Designing a minibinder against a Chloroflexota nuclease-like protein

An aspartate on one of the target's helices marks this site, placing a negative charge among phenylalanine and leucine side chains. The target is a Phage-Barnase-EndoU-ColicinE5/D-RelE like nuclease 3 domain-containing protein from Chloroflexota, possibly a single domain of it.

Target sequence: MEAKPRYYVNDLANLTEPHHVLLIGSICPEWVAGIADLTADNLELVLTQPRLQYIRSKADGRIRFLDLALQAVLDPDEVHRNRHPNNAIFYKRLGPRGYLKVVVWLQREKTDRQHSIGDFYPRDAVRVERARGAMLVWRKA

Starting minibinder, 66 residues: MKSIYDKDKGISLTTFLGILEFLGDDENLEKLAEEIAKKFRVNLSPEDLKEVKKVIKELEKELKKR

Every structure and binding outcome here is computed, with no measurement behind it.

In the starting model, binder Ser12 and Thr15 hydrogen-bond to that aspartate, target Asp67. The binder's opening loop runs past target Ile24, Leu70 and Leu74, its first helix lies against target Arg64, Phe65 and Leu94, and its second helix reaches target Leu68 and Lys92. All mutations are in the binder, and each candidate is built from the working design, the best so far.

1. Taken together, p.Phe22Arg and p.Asp25Trp appear to disfavor predicted binding strongly. Binder Phe22, in the first helix, originally rests against target Pro122 and Arg123, while binder Asp25, in the following loop, forms a salt bridge with target Arg97. The candidate cannot be placed reliably, so its contacts are unknown. Adding a positive charge and removing a negative one near these arginines is plausibly unfavorable. The starting design is retained.

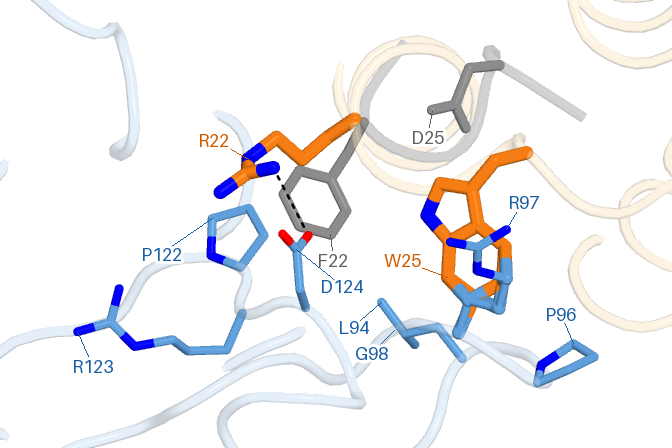
Binder p.Phe22Arg and p.Asp25Trp, with old side chains gray, new ones orange, and target residues including Arg97, Pro122 and Arg123 blue. The close-ups each come from a single predicted structure, whose polar contacts are dashed; the text counts only contacts that most of the models share.

2. The variant with p.Tyr5His, p.Thr15Asp, p.Asp26Glu and p.Phe40Lys is expected to bind far more weakly than the working design. No dependable pose emerges. An aspartate at binder position 15 would face the like charge of target Asp67, and a lysine at 40 would replace a ring lying against target Leu68, Lys92 and Leu94. Either could be costly, although neither is separated from the loop mutations at 5 and 26.

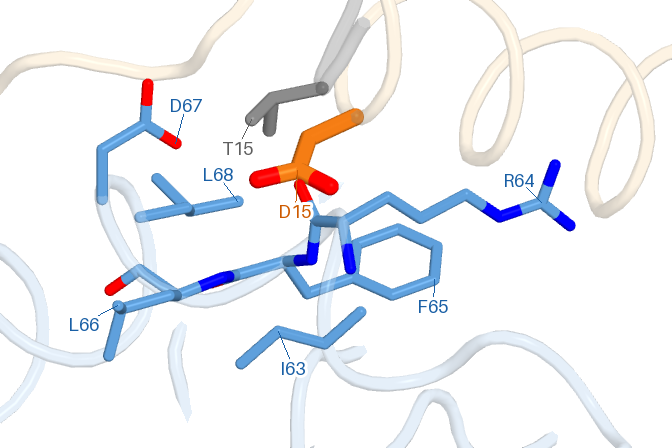
Binder p.Thr15Asp, overlaid on the earlier pose, with target Arg64, Phe65 and Asp67.

3. The binder receives p.Tyr5Met, p.Ile19Gly, p.Phe22Ile and p.Phe40Val. The predicted outcome for binding is a steep decline, with no trustworthy placement. Binder Ile19 normally covers target Phe65 and Leu94; glycine removes that side chain and tends to destabilize helices. With both phenylalanines also made smaller, the helices probably offer too little nonpolar surface.

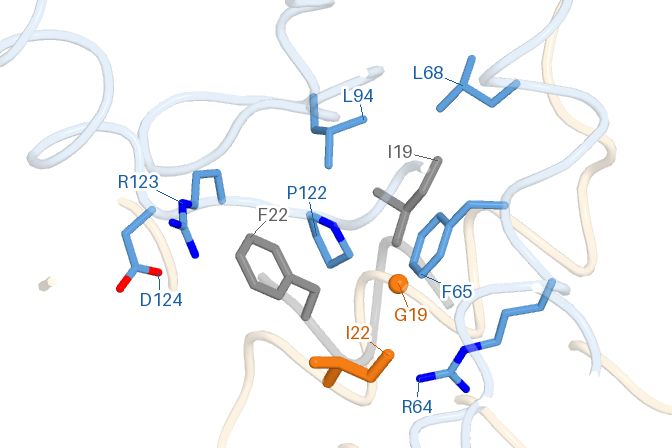
Binder p.Phe22Ile and p.Ile19Gly, overlaid on the earlier pose, with target Phe65, Leu94 and Pro122.

4. It would seem that p.Tyr5Val with p.Asp26Glu leaves predicted affinity higher. Binder Tyr5 touches target Leu70, whereas Val5 nestles among target Ile24, Leu70 and Leu74, suggesting that a compact, branched side chain suits this aliphatic patch. Binder position 26 has no steady contact in either model, and the backbone hydrogen bond from binder Gly10 to target Gln71 disappears. Valine is the likelier contributor, but is not tested alone. Both mutations enter the working design.

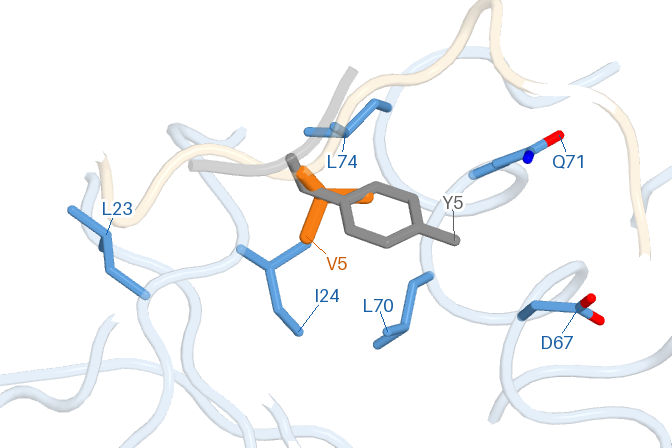
Binder p.Tyr5Val with target Ile24, Leu70, Gln71 and Leu74.

5. The pair p.Lys7Leu and p.Gly18Ala, compared with the working design, is predicted to enhance affinity. In the opening loop, binder Lys7 only grazes target Gln71 and Leu74, while leucine settles against them. In the first helix, Ala18 likewise turns a marginal approach to target Arg64 and Phe65 into packing. Better nonpolar contact and alanine's preference for helices may both help. Both mutations are carried forward.

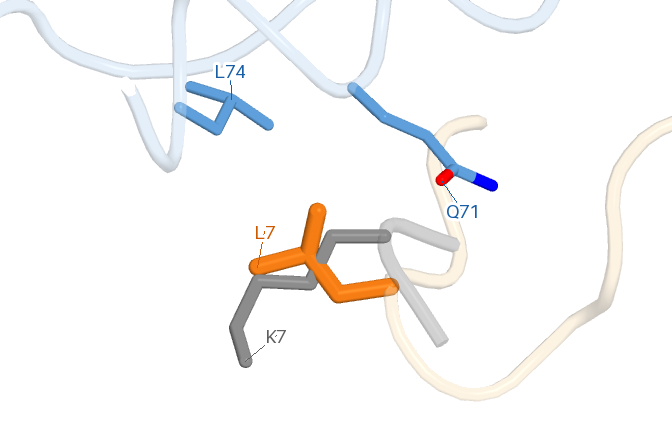
Binder p.Lys7Leu with target Gln71 and Leu74.

6. Taken as a pair, p.Glu21Thr and p.Asp25Glu appear binding-neutral in the prediction. Binder position 21 loses its salt bridge with target Arg64, and position 25 loses its bridge with target Arg97 despite remaining acidic. These bridges may contribute little, as is common where water competes for charged groups. The working design is unchanged.

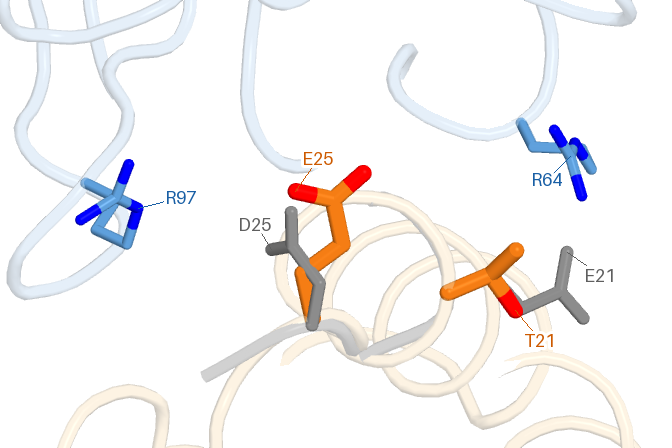
Binder p.Asp25Glu and p.Glu21Thr with target Arg64 and Arg97.

7. The variant with p.Ser3Ala, p.Thr15Arg, p.Phe22Met and p.Glu26His is expected to show much weaker binding than the working design. The pose shifts. Binder Arg15 forms a salt bridge with target Asp67, but threonine's hydrogen bonds to that residue and the target Arg64 backbone are gone. Binder Met22 lies against target Gly61, Arg64 and Phe65 instead of Pro122 and Arg123. Binder Ala3 and His26 lose hydrogen bonds to the backbones of target Ile24 and Arg97, respectively. The new ion pairing apparently cannot repay so much disruption.

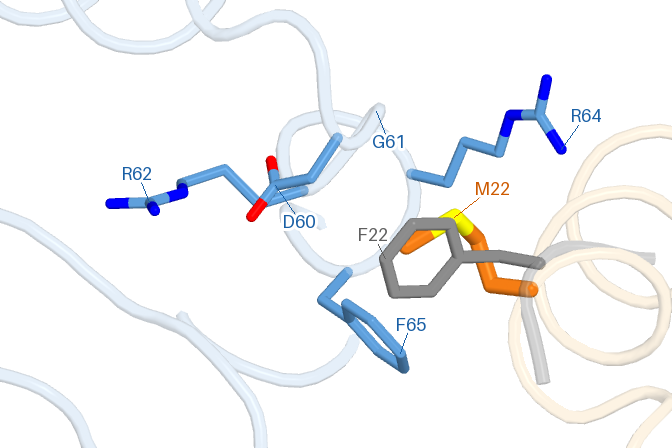
Binder p.Phe22Met, with the old binder overlaid on the new pose, near target Gly61, Arg64 and Phe65.

8. The mutations p.Phe22Arg and p.Leu32Val are made, and the computed outcome for binding is a decline. Binder Arg22 still touches target Pro122 and gains a salt bridge with target Asp124, but gives up the packing against target Arg123. In the second helix, the shorter binder Val32 no longer reaches target Pro96. Lost packing seems to outweigh the new bridge, and the candidate is set aside.

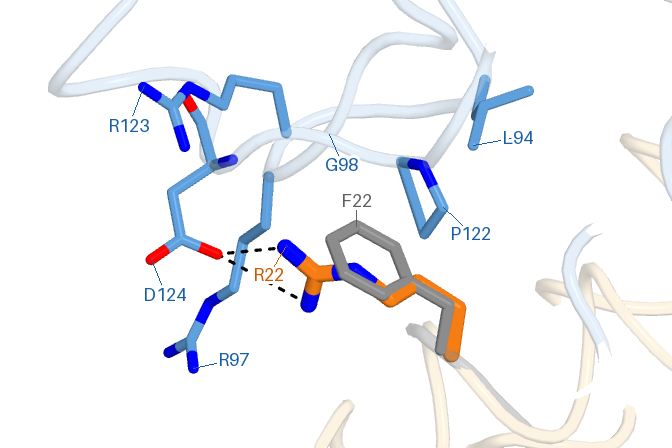
Binder p.Phe22Arg with target Pro122, Arg123 and Asp124.

9. It would seem that p.Ser3Trp, p.Gly10Tyr, p.Ser12Lys and p.Ile19Trp leave modelled affinity far lower. The complex is too uncertain to read. The replaced serines supply hydrogen bonds to the target Ile24 backbone and to target Asp67, and tryptophan at binder position 19 may crowd target Phe65 and Leu94. Every mutation adds bulk, so poor fit is a reasonable inference.

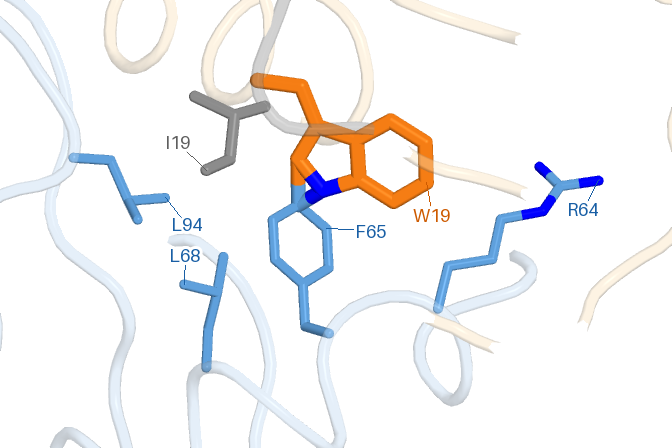
Binder p.Ile19Trp with target Phe65, Leu68 and Leu94.

10. The pair p.Lys2Ser and p.Asn43Lys is predicted to preserve the working design's affinity. Binder position 2 only brushes target Leu23 with either side chain, and loop position 43 makes no lasting contact. A backbone hydrogen bond between binder Ile4 and target Leu23 is lost without evident cost. Neither mutation is kept.

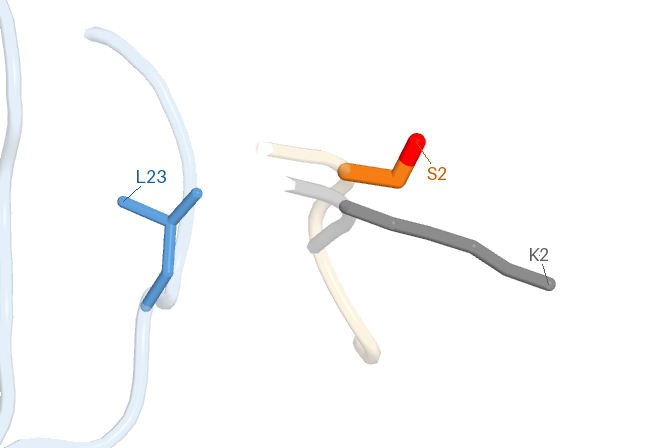
Binder p.Lys2Ser with target Leu23.

11. In combination, p.Lys2Asn and p.Glu26Pro appear to disfavor computed binding. In the current working design, binder Glu26 lies against target Pro96 and Arg97 and hydrogen-bonds to the latter's backbone. Proline keeps none of this, and binder Asn2 has no steady contact. Binder Asp25 also parts from target Arg97, and binder Thr15 from target Phe65. Proline's rigidity may reshape the loop, although the asparagine could share responsibility.

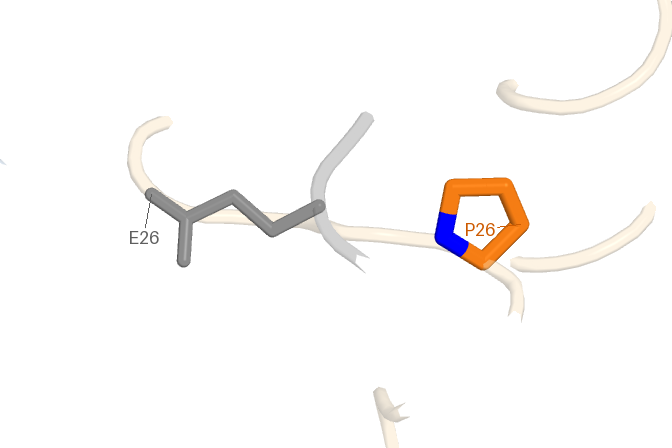
Binder p.Glu26Pro, with the old binder overlaid on the new pose and no target residue near enough to draw.

12. The p.Phe22Asp and p.Leu32Trp variant is expected to bind far more weakly than the working design. Binder Asp22 touches target Phe65 in place of Pro122 and Arg123, and binder Trp32 merely skims target Leu94, Gly95 and Pro96. Binder Val5 loses its contact with target Gln71, and new packing by binder Leu23 and Ile36 does not compensate. A small charged group probably substitutes poorly for the phenyl ring, while extra bulk at 32 brings no closer fit.

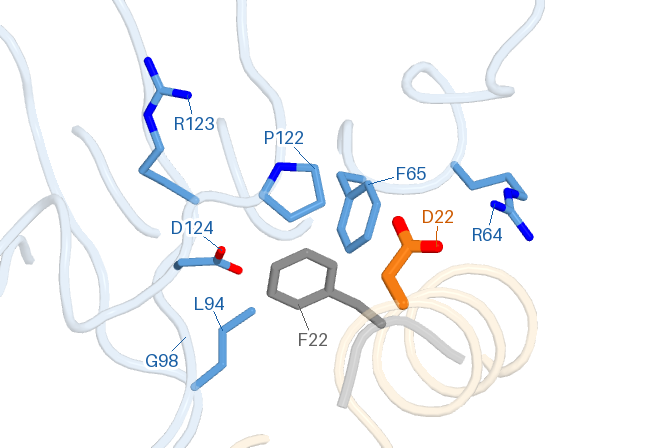
Binder p.Phe22Asp with target Phe65, Pro122, Arg123 and Asp124.

13. The binder takes on p.Val5Ala, p.Leu7Tyr, p.Ser12Pro and p.Glu21Val. The outcome is a large decline in predicted binding, and no reliable pose is found. Proline at binder position 12 has neither the hydroxyl nor the backbone NH with which serine can engage target Asp67. Alanine and tyrosine may also fit poorly around target Leu70 and Leu74. Losing the binder Glu21 salt bridge is a less likely cause, given candidate 6.

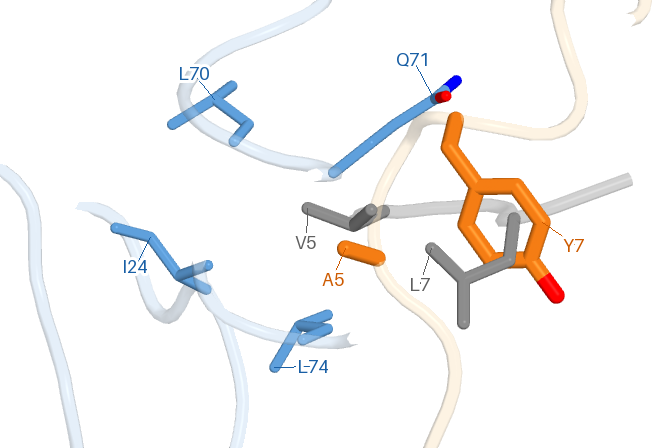
Binder p.Leu7Tyr and p.Val5Ala, overlaid on the earlier pose, with target Ile24, Leu70, Gln71 and Leu74.

14. It would seem that p.Ile19Asp with p.Phe22Trp leaves predicted affinity much lower. The new contacts cannot be assigned with confidence. In the previous pose, binder Asp19 would press a charge against nonpolar target Phe65 and Leu94, at the cost of shedding its water. Binder Trp22 remains aromatic but may be too large; its separate effect is unknown.

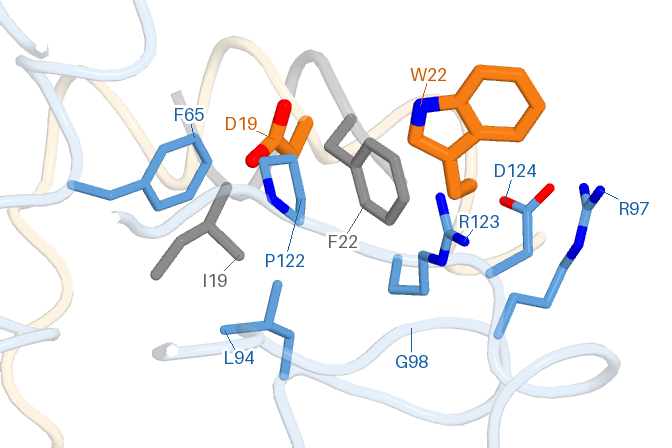
Binder p.Phe22Trp and p.Ile19Asp, overlaid on the earlier pose, with target Phe65, Leu94, Pro122 and Arg123.

15. The set p.Met1Gln, p.Lys2Ser, p.Ile11Val and p.Gly24Ser is predicted to leave affinity about level with the working design. Binder Val11 retains isoleucine's contacts with target Asp67 and Leu68, while binder Gln1 lets go of target Tyr8 and Leu23. Among other small shifts, target Arg97 loses its hydrogen bond with binder Glu26 and gains a salt bridge with binder Glu27. These changes may be minor or may cancel, and no mutation is adopted.

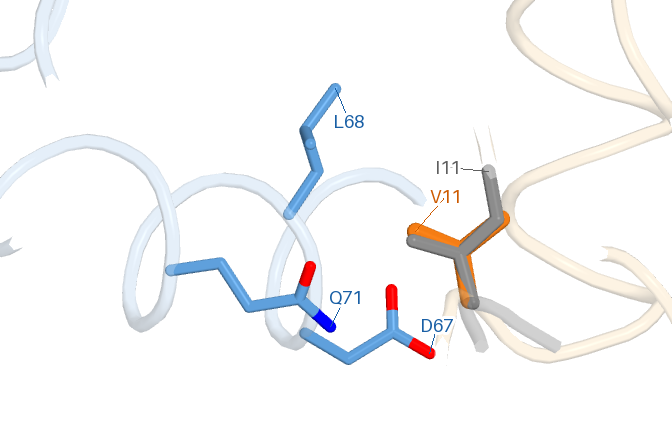
Binder p.Ile11Val with target Asp67, Leu68 and Gln71.

16. Taken together, p.Lys2Asn and p.Asp25Ile appear to disfavor modelled binding. Binder Ile25 leans on target Arg97 where aspartate formed a salt bridge, and the hydrogen bonds from binder Ile4 and Glu26 to the target vanish. Each of these interactions is lost harmlessly in an earlier candidate, so none explains the result alone. Their combined loss, a poorly buried isoleucine or the asparagine shared with candidate 11 could be responsible.

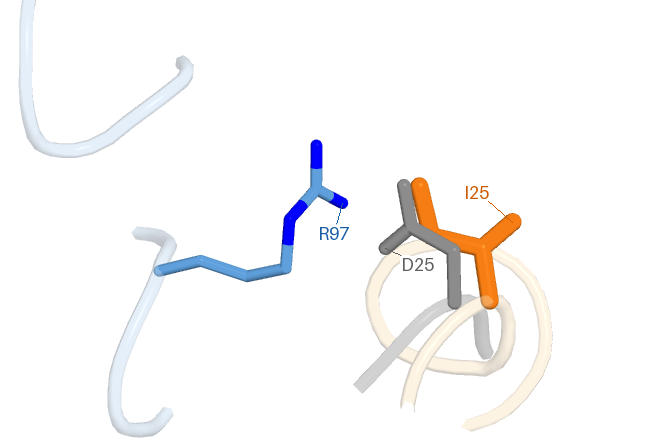
Binder p.Asp25Ile with target Arg97.

17. The variant with p.Met1Gln, p.Gly24Ser, p.Glu27Pro and p.Lys57Glu is expected to show stronger binding than the working design. Binder Gln1 keeps contact with target Tyr8 but not target Leu23. Binder Ser24 and Pro27, in the loop, and Glu57, in the third helix, make no steady contact, so the mutated residues' own contacts do not explain the gain. Binder Glu26 does acquire a salt bridge with target Arg97, perhaps because its new neighbors steady the loop. All four mutations are kept.

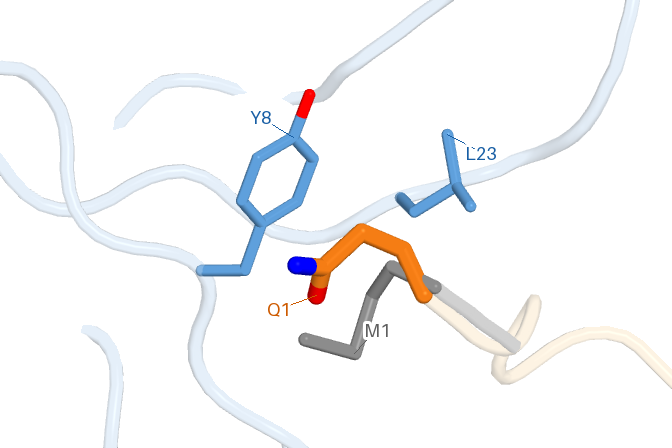
Binder p.Met1Gln with target Tyr8 and Leu23.

Candidate 17, which also carries the mutations of candidates 4 and 5, is the best design overall. It is predicted to bind far better than the start, and its interface is modelled with confidence.

Final sequence: QKSIVDLDKGISLTTFLAILEFLSDEPNLEKLAEEIAKKFRVNLSPEDLKEVKKVIEELEKELKKR

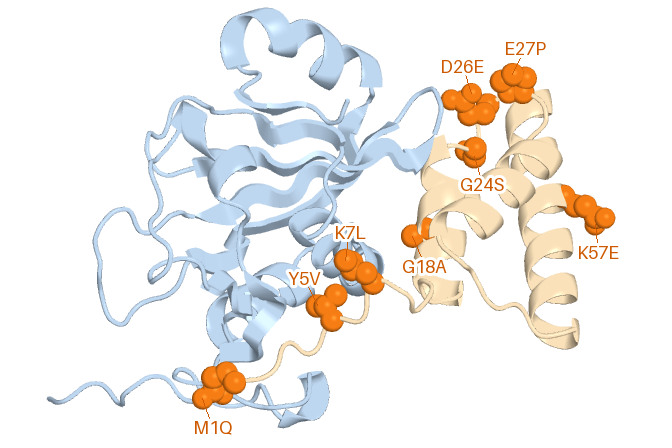
The whole final complex, with the target pale blue, the binder pale orange and side chains that differ from the start as orange spheres.

The predictions favor small hydrogen-bond donors at target Asp67, supplied by binder Ser12 and Thr15, with close-fitting nonpolar residues on either side. In the binder's opening loop, Ser3 bonds to the target backbone, Val5 and Leu7 cover the patch around target Leu74, and position 11 accepts isoleucine or valine. In the binder's helices, the favored residues are Ala18 and Ile19 against target Phe65, Phe22 against target Pro122 and Arg123, Leu32 near target Pro96, and Phe40 against target Leu68 and Lys92. An acidic binder loop suits target Arg97, although individual salt bridges can be dispensable.

The predictions argue against charges at binder positions 15, 19, 22 and 40, lysine or proline at 12, glycine or tryptophan at 19, and proline at 26. Every candidate that replaces binder Ser12, Thr15, Ile19, Phe22 or Phe40 fares worse. Because mutations always arrive in groups, each of these preferences remains an inference.